The target is bacterial ribosome-binding factor A: MSYRLEKFTSTLQQTLAEILTRDSLNPDFKLVSIMRVQLGRDLKKATVAISCPPGKEDHVLQQLNRSQGFIKRQLDRKMILRHMPELEFVKDSALELEQQISRLQKEGDNESTRS

The starting nanobody, numbered sequentially along its chain: QVQLQESGGGLVQAGGSLRLSCAASGTIFSIHWSGWYRQAPGKEREFVATISNQGDTVYADSVKGRFTISRDNAKNTVYLQMNSLKPEDTAVYYCAVNVRLSSYPSDYRNYWGQGTQVTVSS

Every structure and binding outcome here comes from prediction, and nothing was measured.

## Aromatics in CDR2

What happens when the binder takes Q to W at position 54 and D to Y at position 56? The variant is predicted to be strongly deleterious, with no reliable pose. Q54 hydrogen bonds to the target's T21 backbone and K30, while D56 touches P27 and forms a salt bridge with K30. Bulky, uncharged rings plausibly suit this lysine poorly.

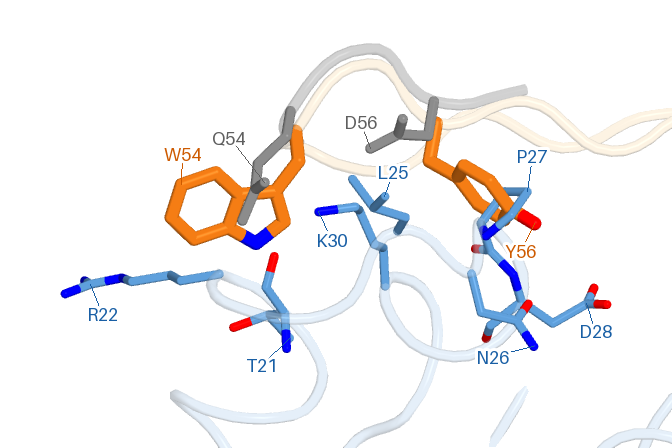
Q54W and D56Y overlaid on the earlier pose near target T21, P27 and K30, with old side chains gray, new ones orange and target residues blue. The close-ups each come from a single predicted structure, whose polar contacts are dashed; the description keeps to bonds found in a majority of the models.

## Positions 32 and 108

How about H to F at position 32, with Y to M at position 108? The prediction is strongly deleterious, and docking becomes uncertain. H32 lies against target L31, V32 and S33, hydrogen bonding to S33 and the K30 backbone; Y108 also rests on S33. Phenylalanine keeps a ring but cannot make those bonds, a possible cause.

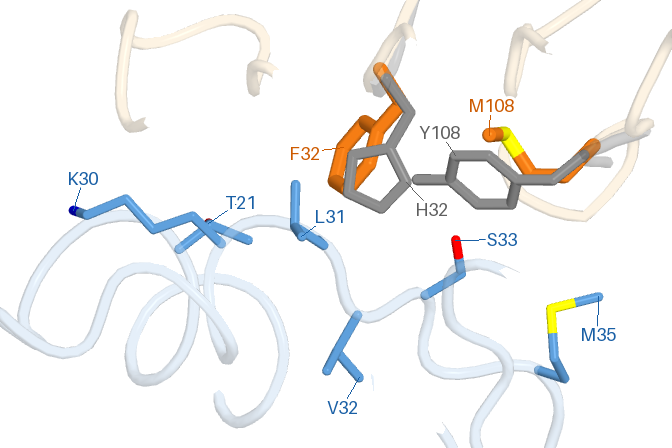
H32F and Y108M overlaid on the earlier pose, near target K30 to S33.

## A shared hydrophobic patch

Can the binder take W to F at position 33 and T to I at position 50? Together they are predicted to be highly deleterious, leaving no dependable complex. W33 and T50 both contact target L31 and P53, and W33 also reaches P54. The replacements are nonpolar, so shape may matter beyond hydrophobicity.

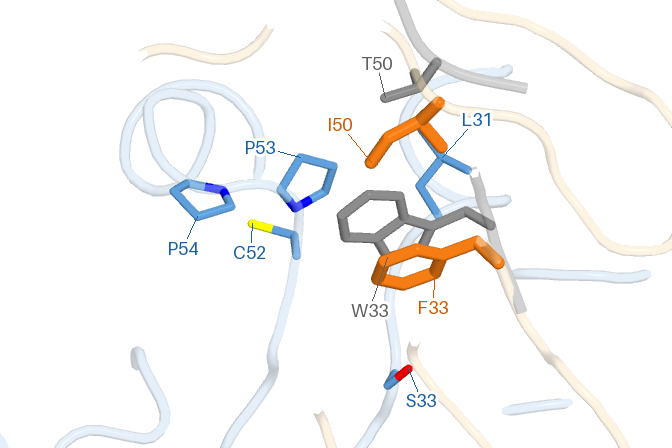
W33F and T50I beside target L31, P53 and P54.

## Aliphatic side chains

What of V to I at position 58 and Y to L at position 108? This pair is predicted to be strongly deleterious, and its placement is unresolved. V58 sits against target P27, and Y108 against S33. Extra bulk at the former or a missing ring at the latter could be responsible.

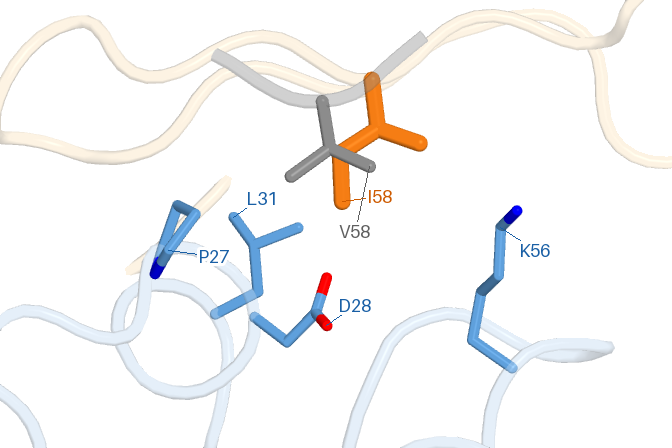
V58I near target P27 and L31.

## Moving a proline

Suppose we make W to P at position 33 and P to T at position 105? The predicted effect is severely deleterious, with no trustworthy pose. P105 has no steady target contact here, but W33 covers target L31, P53 and P54. Proline offers far less surface and constrains the backbone, making that mutation the likelier culprit.

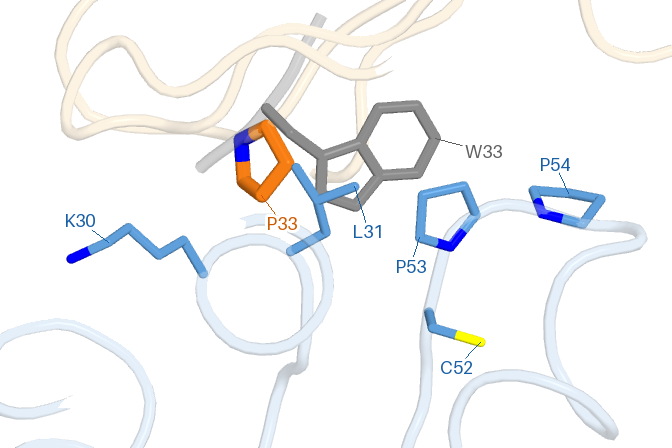
W33P overlaid on the earlier pose, near target L31, P53 and P54.

## Positions 54 and 110

How do Q to F at position 54 and N to K at position 110 fare? They are predicted to be strongly deleterious, and the model cannot settle on a complex. Phenylalanine cannot reproduce Q54's bonds to target T21 and K30. N110 only grazes target P54, whose nonpolar ring offers little to a lysine's charge.

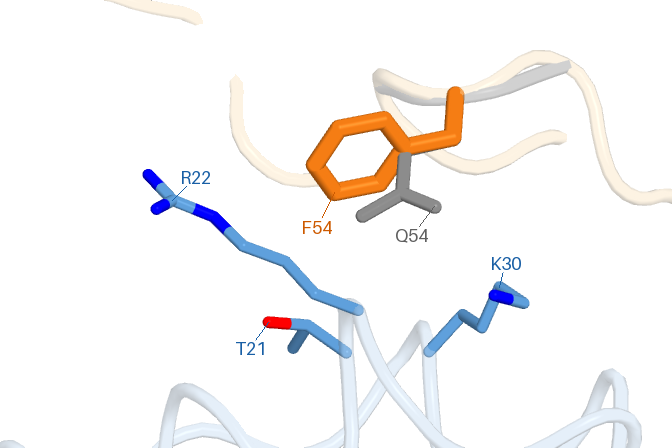
Q54F overlaid on the earlier pose, near target T21 and K30.

## An acid near a lysine

Does S to D at position 52, with Y to L at position 108, help? The result is predicted to be highly deleterious, with the binding mode undefined. S52 brushes target K30 and L31, so aspartate could find a positive charge but also a hydrophobic neighbor. Y108's ring again leaves target S33, which confounds the explanation.

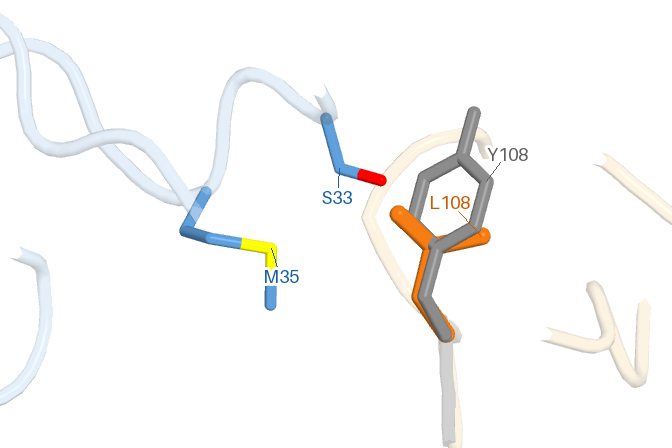
Y108L overlaid on the earlier pose, near target S33 and M35.

## Positions 52 and 110

And S to T at position 52, with N to L at position 110? This variant is predicted to be strongly beneficial. Glancing contacts become real packing: T52 against target K30 and L31, and L110 against target P54. Threonine's methyl and leucine's hydrocarbon plausibly fill gaps beside nonpolar surfaces, though their contributions cannot be separated. Both carry forward in the best design so far.

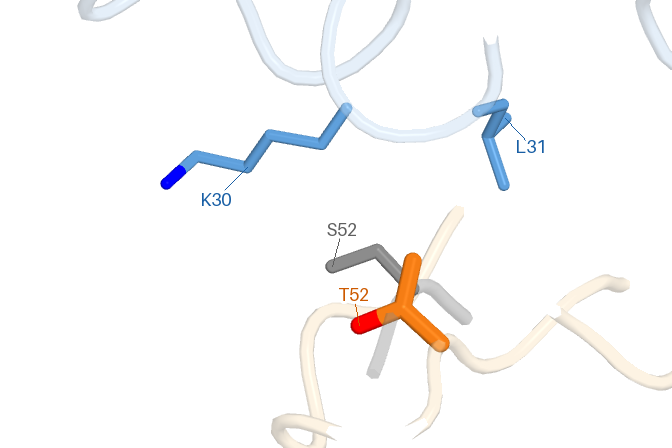
S52T beside target K30 and L31.

## The tip of CDR2

What follows from N to S at position 53 and Q to A at position 54? The pair is predicted to be neutral and is not kept. Neither position contacts the target steadily, before or after, since Q54's original bonds are already absent from the best design so far. T52 loses its packing on target L31, without evident cost.

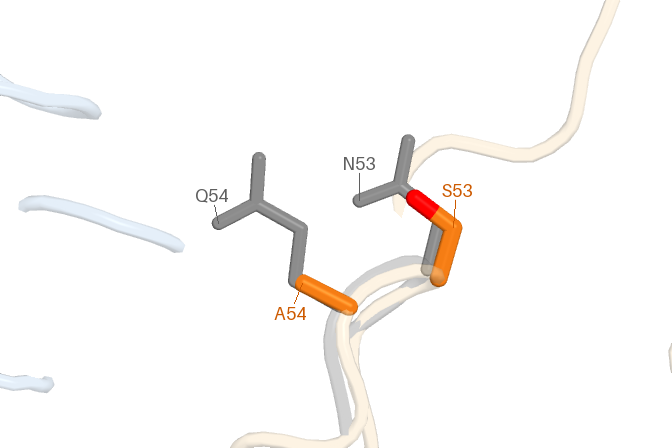
N53S and Q54A, with the old binder overlaid on the new pose and no target residue close enough to draw.

## Positions 58 and 106

Is there room for V to I at position 58 and S to L at position 106? A strongly deleterious effect is predicted, and no convincing pose emerges. V58 touches target P27. S106 hydrogen bonds to target Q13 and the backbone of I34 and M35, and packs against M35. Leucine lacks the hydroxyl and may crowd that strand.

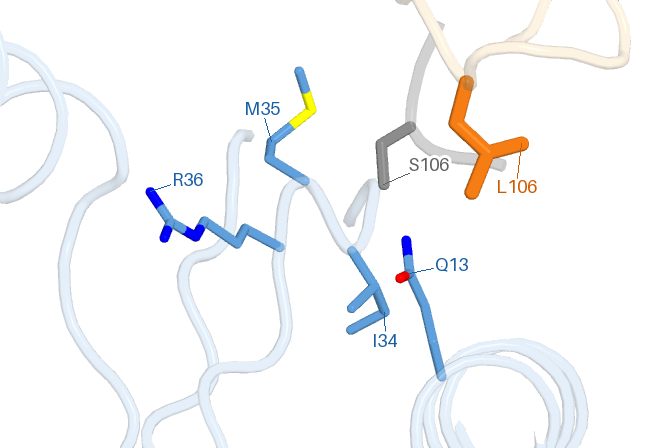
S106L overlaid on the earlier pose, near target Q13, I34 and M35.

## CDR3 along the strand

What about S to E at position 106 and Y to I at position 108? These are predicted to be deleterious. E106 gives up serine's hydrogen bonds and merely skims target M35. Y108 by now contacts both S33 and M35 of the target, whereas I108 keeps only M35. T52 also loses target L31, so thinner contact may explain the decline.

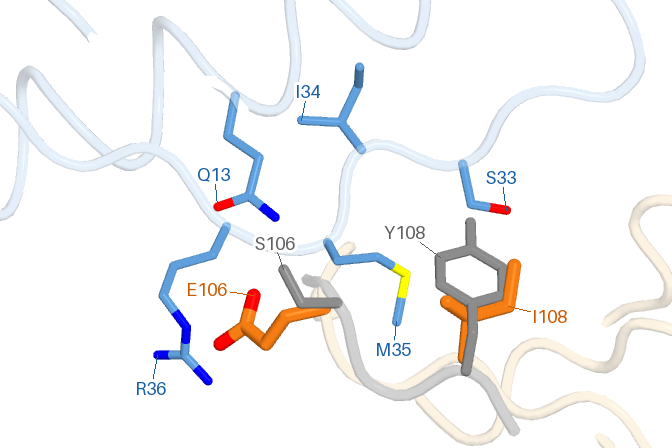
S106E and Y108I near target Q13, S33 and M35.

## Around the target's S33

Does H to F at position 32 work alongside Y to N at position 108? The combination is predicted to be severely deleterious, with no credible docking. Phenylalanine again lacks H32's bonding groups for target K30 and S33, while asparagine offers less surface than Y108 to S33 and M35. Either loss could matter.

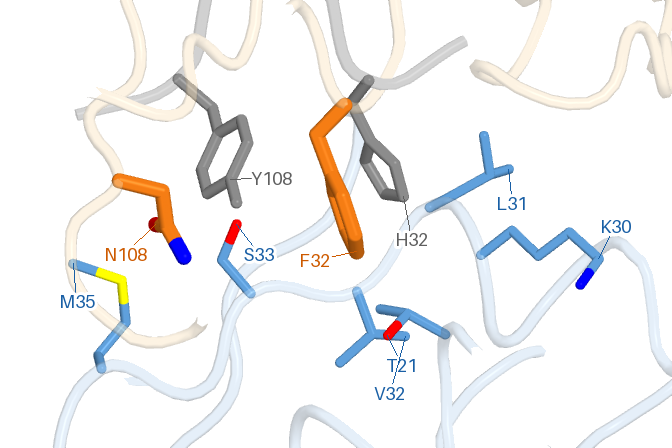
H32F and Y108N near target K30, S33 and M35.

## Positions 58 and 98

Will V to L at position 58 and N to R at position 98 fit? The prediction is strongly deleterious, and the pose is indeterminate. V58 contacts target P27, and N98 hydrogen bonds to target S33. Arginine can donate such a bond, but may be too long for the space.

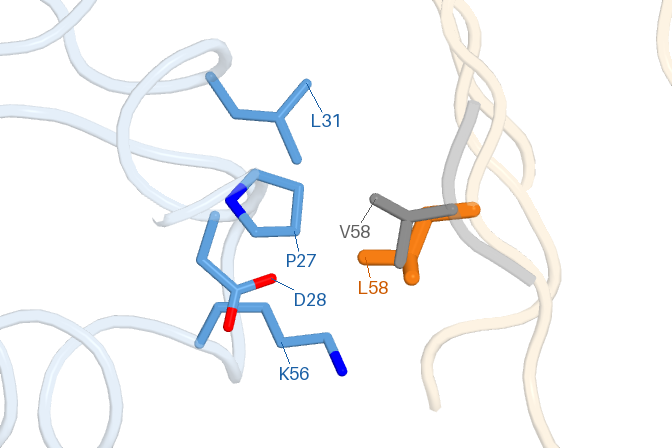
V58L near target P27 and L31.

## Trimming side chains

What if we make T to A at position 57 and S to G at position 106? The variant is predicted to be beneficial. Position 57 has no steady target contact either way. G106 loses serine's hydrogen bonds and only brushes target Q13, I34 and M35, but P105 gains packing on Q13. Glycine may let the loop settle differently, though neither mutation is tested alone. Both join the best design so far.

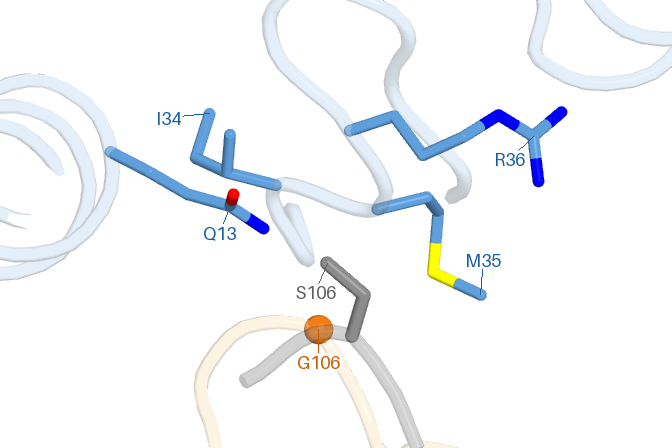
S106G near target Q13, I34 and M35.

## Polar groups in CDR3

How does the binder respond to P to Q at position 105 and G to S at position 106? The change is predicted to be deleterious. P105 rests on the target's helix at Q13 and Q14; Q105 keeps Q13, loses Q14 and hydrogen bonds to S10. S106 restores its earlier bonds, and D56 regains its salt bridge with target K30, while W33 loses a bond to the target's L31 backbone. The added polar contacts do not explain the outcome; proline's fit or rigidity may matter more.

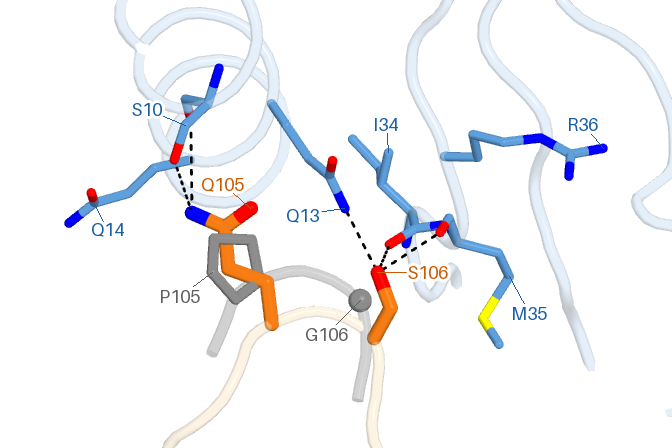
P105Q and G106S near target S10, Q13, Q14 and M35.

## Positions 52 and 98

What comes of T to D at position 52 and N to T at position 98? The pair is predicted to be highly deleterious, leaving the complex uncertain. Aspartate puts charge where T52 packs against target K30 and L31, and this is the second variant with D52 to fare badly. Threonine may also fail to reproduce N98's bond to target S33.

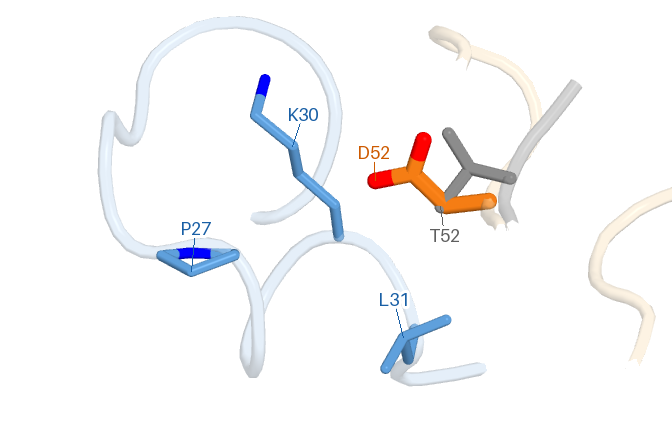
T52D overlaid on the earlier pose, near target K30 and L31.

## Relocating an aspartate

Can we pair D to G at position 56 with G to D at position 106? This is predicted to be strongly deleterious, with no reliable placement. Glycine removes the side chain that D56 lays against target K30. Aspartate adds bulk and charge where G106 skims the target's I34 and M35, a site that may prefer small, neutral residues.

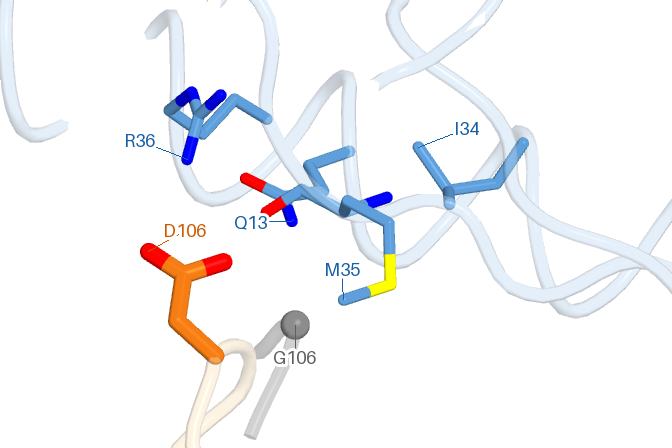
G106D overlaid on the earlier pose, near target Q13, I34 and M35.

## Positions 32 and 52

What do H to Y at position 32 and T to S at position 52 do? Their predicted effect is strongly deleterious. Y32 retains packing on target L31, V32 and S33, reaches T21 and bonds to the V32 backbone, but loses histidine's bonds to K30 and S33. S52 only grazes target K30 and L31, and D56 loses K30. A looser hold around that lysine is a plausible cause.

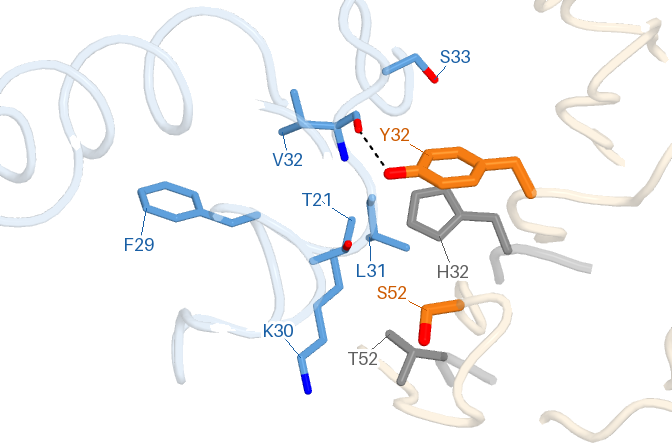
H32Y and T52S near target T21 and K30 to S33.

## What the target wants

So which design comes out best? It carries S to T at position 52, T to A at position 57, S to G at position 106 and N to L at position 110. Together these are predicted to be strongly beneficial relative to the start, with a confidently modelled interface.

Its sequence is: QVQLQESGGGLVQAGGSLRLSCAASGTIFSIHWSGWYRQAPGKEREFVATITNQGDAVYADSVKGRFTISRDNAKNTVYLQMNSLKPEDTAVYYCAVNVRLSSYPGDYRLYWGQGTQVTVSS

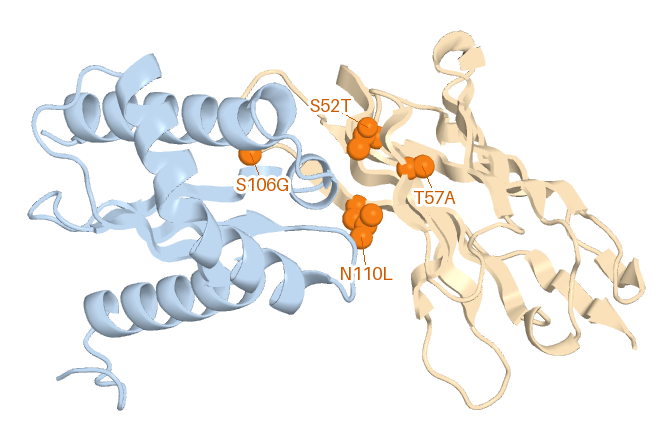
The whole final complex, with the target pale blue, the binder pale orange and side chains that differ from the start as orange spheres.

The predictions favor close nonpolar packing on the target's L31, P53 and P54, supplied by binder W33, T50, T52 and L110. Framework residues Y37 and W112 also meet target P54, and F47 meets target K56. Around the target's K30 and S33, they favor compact polar partners: H32 and N98 for hydrogen bonds, and D56 beside the lysine. In CDR3, they favor proline at 105 against target Q13 and Q14, a tiny residue at 106, and tyrosine at 108 across target S33 and M35.

The predictions disfavor variants with larger aromatics at binder position 32, aspartate at 52, bulk or charge at 106, or replacements for W33, V58, N98 or Y108. Because mutations always come in pairs, these preferences remain inferences, and additional hydrogen bonds alone do not ensure better predicted binding.